Reading edits to a minibinder against a DUF5615 family PIN-like protein

The target, a DUF5615 family PIN-like protein from Bacteroidota, or possibly one domain of it: MNFLVDANLPKYFAFFHHPQFSFVSDLDPGMSDTAIWNYALNHDLIILTRDADFFSRSLLATHKPKVVFFRFGNMTLEQMHIFFTENWERIIKAIESNYLVVATPHEINVVI

The starting binder, 81 residues long: NNLEGLSPKERKEELKSRAVDFAIKVPAFLKRVKKERPGISLKEFEKEAEEFIVREGLEEQAKLYTKKEMKQLVKNVLNLN

A model of the two together, with the target as the first chain:
């Protein structure tokens, strides 16, 4: 599985220091949401985002990339590291067979 | 309704959050319905969604989506494998 990290997640987050993660900011810092969506679809990338627009697109689209939508408030990088360390395996398992996962500090919901 | 007293920015974010909460609950219910009735028609599936929304008191949240969007949401859940 390979991922496209939206600009609303920290690029220099140590957890994302791996070849599986590509960054919207590296492709085109001014990329529209539609361009990000189509790029992810064409390259078989899972979108990681905090933007509810991608949640809404995934909910209503028929031909679509997979999306993990993160709903967490203000977190320090340390808090984010703990969150990802504890939850990444569950997030991966959830999105492997599904199209839209919502992840919060306390639960992981498969929407569709 | 606790939207009054919020700034325009705060109100926009609250409505987005409510729309997400709604869009978690309704597909979860509909997936259970489909599991029990795999041959259910789209018309009956839409009726199940409408009855769930009323039963759970979600009518106000449902208005955050258009009729067309609700129909597409219900159809997308019906077509899951």
């Amino acid at each position: 599985m390979n991922f496209l990290v939206d600009a609303n997640l920290p690029k220099y987050f140590a957890f994302f220091h791996h070849p599986q993660f590509s960054f919207v900011s590296d492709l085109d810092p001014g990329m529209s949401d539609t361009a990000i969506w189509n790029y992810a679809l064409n390259h078989d990338l899972i979108i990681l985002t905090r933007d509810a627009d991608f949640f809404s697109r995934s909910l209503l689209a028929t031909h679509k990339p997979k999306v993990v939508f993160f709903r967490f408030g203000n977190m320090t990088l340390e808090q984010m590291h703990i969150f990802f360390t504890e939850n990444w395996e569950r997030i991966i398992k959830a999105i492997e067979s599904n199209y839209l996962v919502v992840a919060t500090p306390h639960e992981i919901n498969v929407v569709i | 309704n606790n939207l009054e007293g919020l700034s325009p920015k705060e109100r926009k974010e609250e409505l987005k959050s409510r729309a997400v909460d709604f869009a978690i609950k309704v597909p979860a219910f509909l997936k259970r319905v489909k599991k029990e009735r795999p041959g259910i028609s789209l018309k009956e599936f839409e009726k199940e969604a409408e009855e769930f929304i009323v039963r759970e008191g979600l009518e106000e949240q449902a208005k955050l989506y258009t009729k067309k969007e609700m129909k597409q949401l219900v159809k997308n859940v019906l077509n899951l494998n």

The target's site comprises helical residues Ala52, Phe55, Ser56, Leu59 and Leu60, strand residues Phe69, Val102 and Asn109 through Ile112, and loop residues Ala61, Thr62 and Arg71. Every structure and binding change here is computed, not measured. All edits are to the binder, and each design is built on and compared with the running best, initially the starting binder.

Design 1. Q: The edits are valine 20 to isoleucine and phenylalanine 45 to leucine. Val20 packs against target Phe55, Phe69 and Arg71; Phe45 has no steady target contact. Is this variant predicted to bind more tightly?

A: Yes, more tightly, and both edits carry forward. Ile20 keeps the same partners, while Leu45 stays off the interface. Isoleucine's extra carbon may fill this largely aromatic patch better, though neither edit is tested alone.

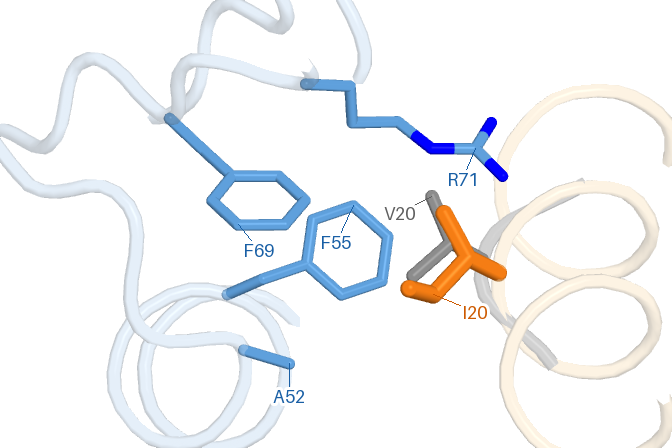
Valine 20 to isoleucine beside target Phe55, Phe69 and Arg71, with the old side chain gray, the new one orange and target residues blue. Here and below, any dashes link polar atoms that lie close in one sampled model; some don't hold up in repeat predictions, and the text doesn't count them.

Design 2. Q: Asp21 forms a salt bridge with target Arg71, and Glu69 rests on target Leu60. In your view, would aspartate 21 to histidine with glutamate 69 to glutamine make the binder stick better?

A: No, predicted binding is worse. Gln69 still meets Leu60, but His21 has no steady contact, and binder Ser17 loses its hydrogen bond to Arg71. Removing the charge that pairs with the arginine is the likeliest cause.

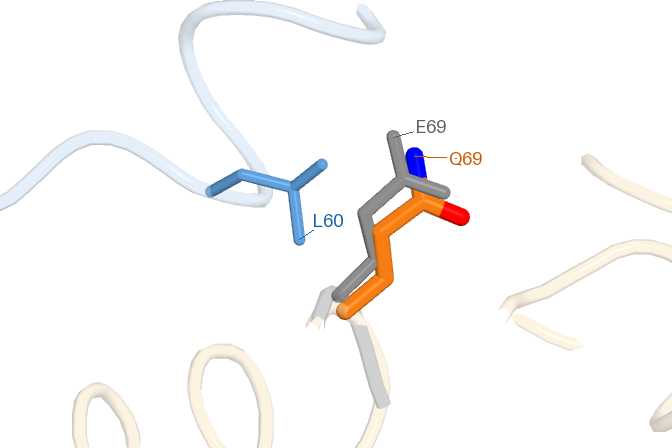
Glutamate 69 to glutamine beside target Leu60.

Design 3. Q: Binder Arg55 has no steady target contact, and Leu80 lies against target Ile112. Do arginine 55 to lysine and leucine 80 to methionine leave predicted binding better or worse?

A: Neither; it looks about equal, so the running best stays. Lys55 remains uninvolved, and the similarly greasy Met80 still covers Ile112. Hydrogen bonds from binder Lys31 and Asn76 to the backbone of target Val111 and Leu60, respectively, disappear without evident cost.

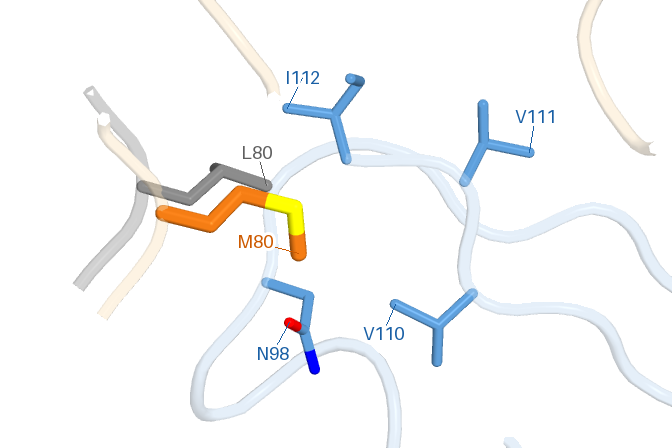
Leucine 80 to methionine near target Val110, Val111 and Ile112.

Design 4. Q: Asp21 pairs with target Arg71, Ile24 touches target Val102 and Asn109, Pro27 target Val111, and Leu80 target Ile112. Will aspartate 21 to glutamate, isoleucine 24 to tyrosine, proline 27 to serine and leucine 80 to methionine strengthen predicted engagement?

A: No, it is far weaker. Glu21 keeps the bridge and Met80 its contact, Tyr24 meets Val102 and Val111, and Ser27 only grazes Val111. Design 3 tolerates Met80 and the same lost backbone bonds, so suspicion falls on the other edits, perhaps a polar serine and bulky tyrosine against the valines.

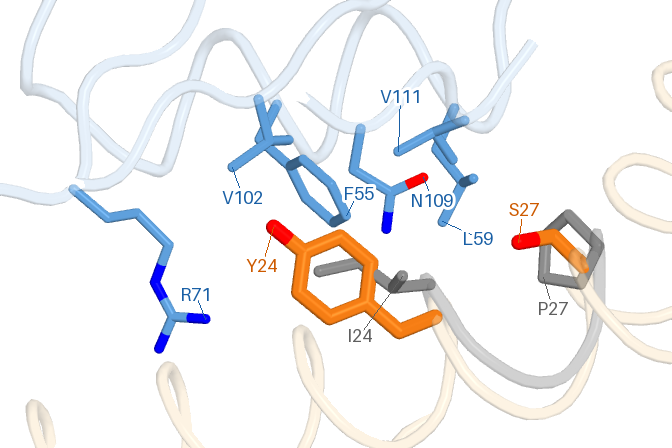
Isoleucine 24 to tyrosine and proline 27 to serine near target Val102, Asn109 and Val111.

Design 5. Q: Ile24 sits against target Val102 and Asn109, while Val77 brushes target Ile112. Quick check on isoleucine 24 to alanine with valine 77 to proline: gain, loss or wash?

A: A predicted loss. Neither new residue holds a steady contact, and the binder docks differently. Alanine is probably too short to reach the strands, and proline may distort the fourth helix.

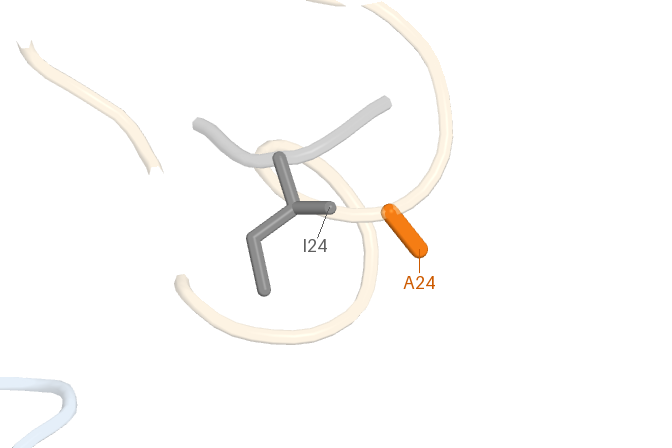
Isoleucine 24 to alanine, with the old binder laid onto the new pose and no target residue close enough to draw.

Design 6. Q: Asp21 bridges to target Arg71, and Glu69 leans on target Leu60. With aspartate 21 to glutamate and glutamate 69 to valine, is binding expected to tighten?

A: No, predicted binding is much weaker. Val69 still touches Leu60, but Glu21 loses the bridge, and hydrogen bonds from binder Ser17 to Arg71 and binder Lys31 to target Val110 vanish. Glutamate can form that bridge, as design 4 shows, so its extra length may just make the pairing less dependable. Valine is also a poor helix former.

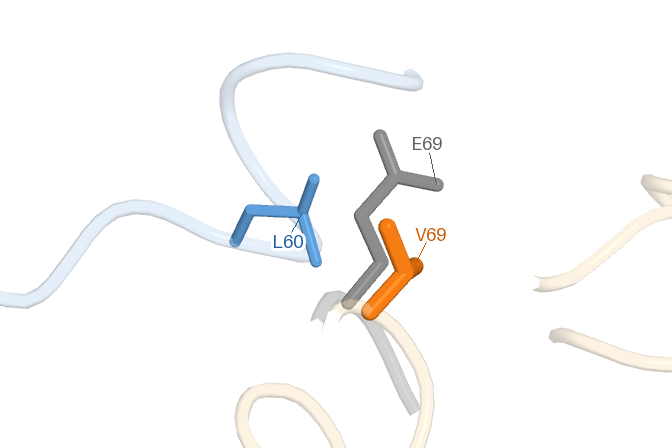
Glutamate 69 to valine beside target Leu60.

Design 7. Q: In the fourth helix, Gln72 packs against target Leu60 and Leu73 against target Leu59. Would you expect glutamine 72 to leucine and leucine 73 to phenylalanine to improve the grip?

A: No, predicted binding is far worse. Leu72 hardly reaches Leu60, while Phe73 stays on Leu59. Shape may matter more than greasiness here, though the contacts do not explain so large a drop.

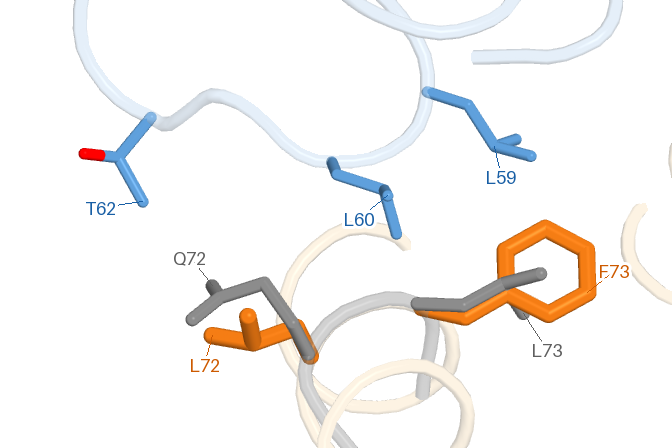
Glutamine 72 to leucine and leucine 73 to phenylalanine near target Leu59, Leu60 and Thr62.

Design 8. Q: Lys16 has no steady target contact, Ile20 meets target Phe55, Phe69 and Arg71, and Gln72 and Leu73 meet target Leu60 and Leu59. Is predicted binding better or worse after lysine 16 to leucine, isoleucine 20 to phenylalanine, glutamine 72 to asparagine and leucine 73 to valine?

A: Much worse. Leu16 skims target Ala52, Asn72 skims Leu60, and Val73 keeps Leu59. Phe20 trades Phe69 for target Val102, binder Ser17 and Asp21 both release Arg71, and binder Lys31 releases target Val110. The larger ring may disturb the arginine's surroundings, but blame cannot be assigned to one edit.

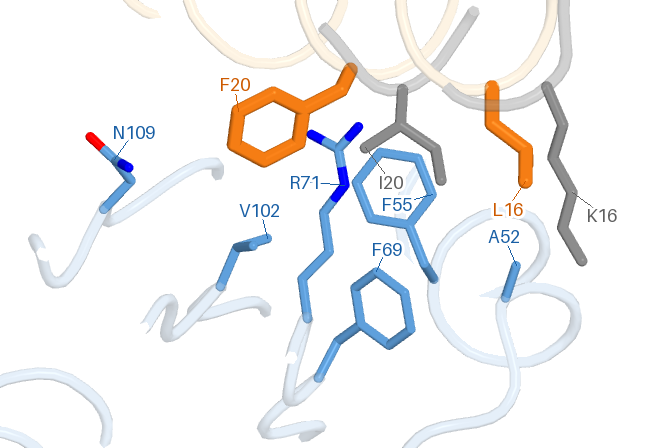
Isoleucine 20 to phenylalanine and lysine 16 to leucine near target Ala52, Phe55, Phe69 and Arg71.

Design 9. Q: Pro27 contacts target Val111, and Tyr65 contacts target Leu59. Will proline 27 to valine and tyrosine 65 to phenylalanine let the binder engage more strongly?

A: Yes, more strongly by prediction, and both edits are kept. Each retains its partner, while binder Ile24 gains target Phe55 and leaves target Asn109. Replacing proline may steady the first helix, and shedding tyrosine's hydroxyl may suit the nonpolar leucine; either could be responsible.

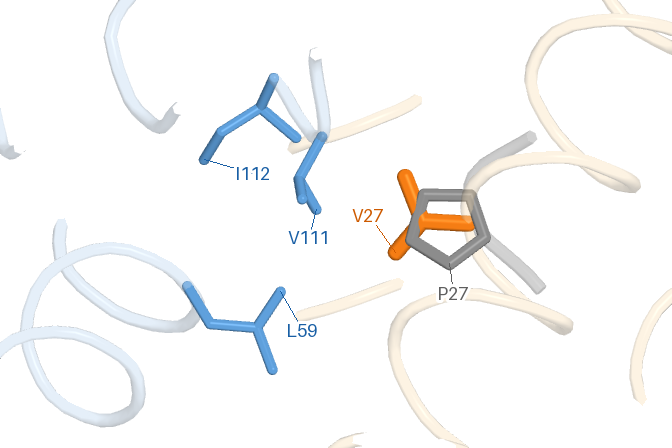
Proline 27 to valine near target Leu59, Val111 and Ile112.

Design 10. Q: Leu15 has no steady target contact, and Ile24 now rests on target Phe55. Are leucine 15 to lysine and isoleucine 24 to methionine a gain, a loss or a wash?

A: A predicted wash, so neither is kept. Lys15 stays off the target. Met24 adds target Val102, Asn109 and Val111, and binder Lys16 reaches target Ala52. The cost of ordering a flexible methionine may offset its wider reach.

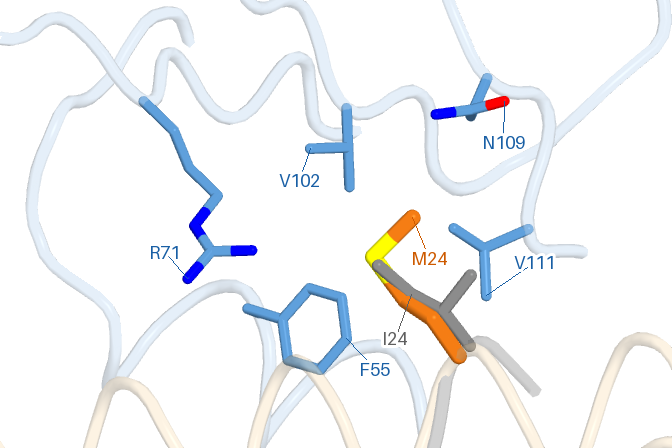
Isoleucine 24 to methionine among target Phe55, Val102, Asn109 and Val111.

Design 11. Q: Asp21 pairs with target Arg71, Phe65 touches target Leu59, Asn76 hydrogen-bonds to the backbone of target Leu59, Leu60 and Ala61, and Leu80 covers target Ile112. Do aspartate 21 to glutamate, phenylalanine 65 to methionine, asparagine 76 to histidine and leucine 80 to phenylalanine tighten binding?

A: No, modelled binding is far weaker, and the pose shifts. Glu21 keeps the bridge, but Met65 only brushes Leu59, His76 gives up the backbone bonds to lie on Ile112, and Phe80 drifts toward target Asn98. Binder Glu13 also nears the like-charged target Asp51. Losing asparagine's amide plausibly unseats this end of the binder.

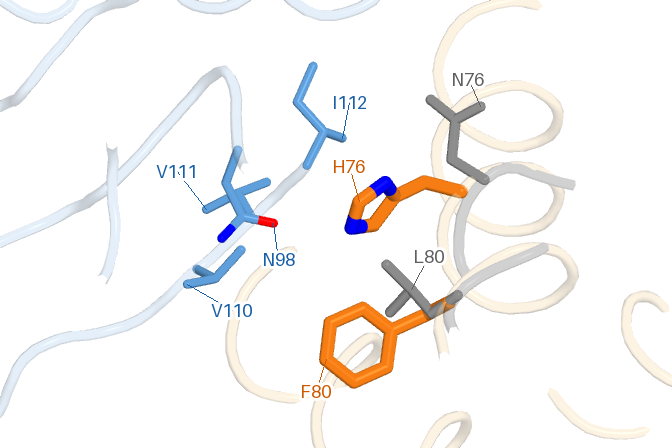
Asparagine 76 to histidine and leucine 80 to phenylalanine near target Asn98 and Ile112, with the old binder laid onto the new pose.

Design 12. Q: Ala19 has no steady target contact, and Ile24 touches target Phe55. In your view, would alanine 19 to glutamine with isoleucine 24 to methionine make the binder stick better?

A: No, predicted binding stays roughly level, and the running best stands. Gln19 grazes target Ser56, and binder Lys16 hydrogen-bonds to that serine and touches target Ala52. Met24 spreads as in design 10, again suggesting that added contacts need not improve the fit.

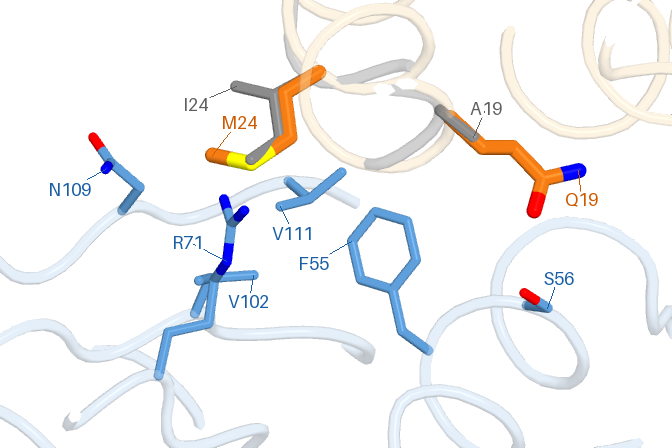
Isoleucine 24 to methionine and alanine 19 to glutamine near target Phe55, Ser56, Val102 and Val111.

Design 13. Q: Ile20 nestles against target Phe55, Phe69 and Arg71, Lys31 bonds to target Val111's backbone, and Glu69 and Leu73 touch target Leu60 and Leu59. Do isoleucine 20 to tryptophan, lysine 31 to tryptophan, glutamate 69 to isoleucine and leucine 73 to glycine leave binding better or worse?

A: Far worse by prediction, with the binder's placement too uncertain to read contacts. Tryptophan may overfill position 20, while glycine removes a packing side chain and tends to loosen helices.

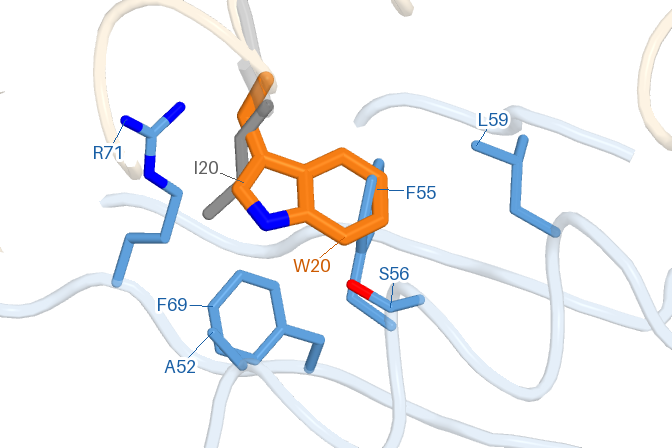
Isoleucine 20 to tryptophan near target Phe55, Phe69 and Arg71, with the variant laid onto the earlier design's pose.

Design 14. Q: Neither Gly5 nor Arg32 steadily contacts the target. Will glycine 5 to lysine and arginine 32 to lysine strengthen engagement?

A: No, predicted strength is about the same, and neither is retained. Both lysines stay clear of the target, which probably explains the indifference.

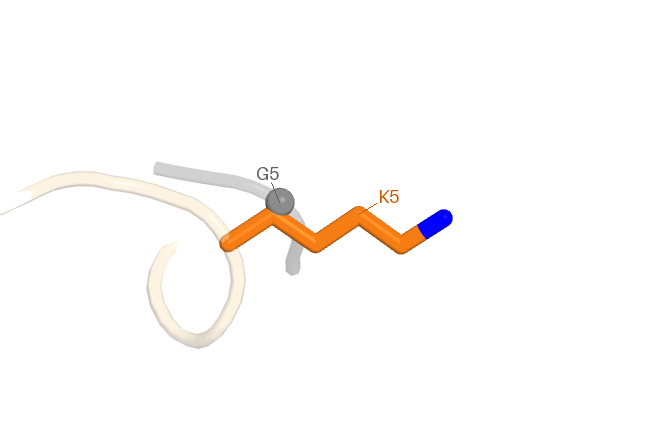
Glycine 5 to lysine, with no target residue close enough to draw.

Design 15. Q: Ser17 hydrogen-bonds to target Arg71; Phe22, Ser41 and Lys63 lack steady target contacts. Gain, loss or wash for serine 17 to glutamine, phenylalanine 22 to glutamine, serine 41 to threonine and lysine 63 to glutamate?

A: A predicted gain, and all four carry forward. Gln17 keeps the bond to Arg71 and adds one involving backbone; the others remain off the interface. Binder Ile24, Val27 and Leu64 gain target Val102, Leu59 and Phe55, respectively. Glutamine's longer reach may help, but so might the other edits, by reshaping the binder.

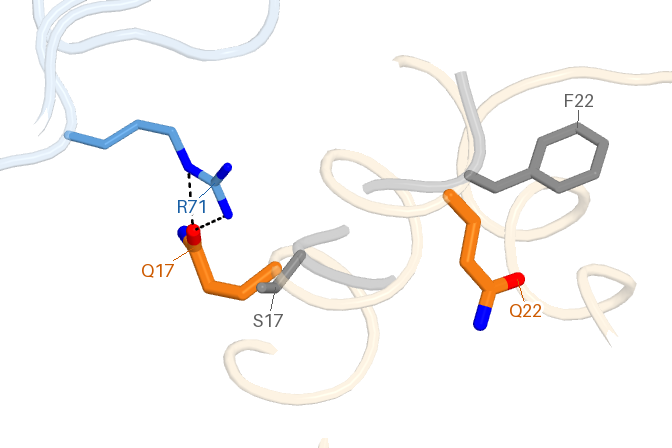
Serine 17 to glutamine and phenylalanine 22 to glutamine, shown with target Arg71.

Design 16. Q: Binder Pro8 and Arg55 have no steady target contacts. Does the variant with proline 8 to lysine and arginine 55 to glutamate bind more tightly?

A: No, predicted binding is essentially unchanged, so the running best stays. Neither new residue engages the target, which likely explains why even a charge reversal matters little.

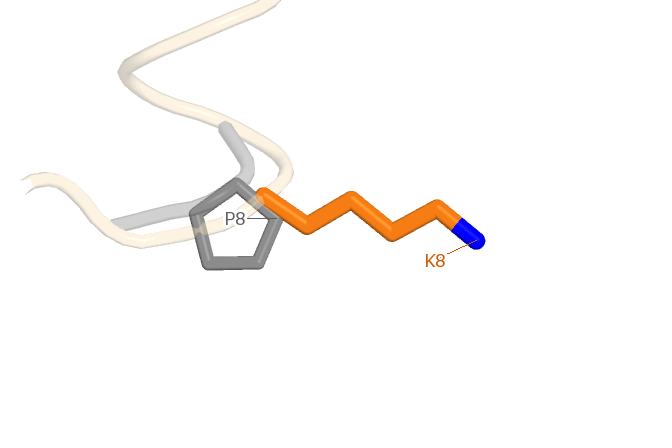
Proline 8 to lysine, with no target residue close enough to draw.

The overall best is design 15, which also carries the edits of designs 1 and 9. Its interface is confidently modelled, and it is predicted to bind far better than the starting binder.

Its sequence: NNLEGLSPKERKEELKQRAIDQAIKVVAFLKRVKKERPGITLKELEKEAEEFIVREGLEEQAELFTKKEMKQLVKNVLNLN

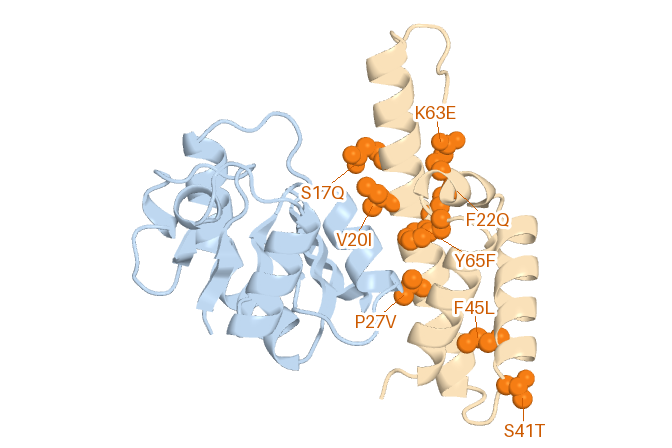
The whole final complex, with the target pale blue, the binder pale orange and side chains that differ from the start as orange spheres.

What does this target want? The predictions favor medium-sized nonpolar side chains along the binder's first helix: Ile20 against target Phe55 and Phe69, Ile24 against Phe55 and Val102, and Val27 against Leu59 and Val111. Methionine also serves at 24. Beside these, they favor polar partners for target Arg71, namely the amide of Gln17 and the short acid of Asp21.

Target Leu59 and Leu60 are best covered by binder Phe65, Glu69, Gln72 and Leu73, with binder Asn76 bonding to the backbone there. Binder Lys31 bonds to target Val111's backbone, and leucine or methionine at 80 covers target Ile112.

The predictions argue against aromatic bulk at binder positions 20, 24 and 73, much smaller residues at 24 or 73, serine at 27, proline at 77, and replacing Asp21, Gln72 or Asn76. Each of these appears only alongside other edits, so the individual warnings remain inferences.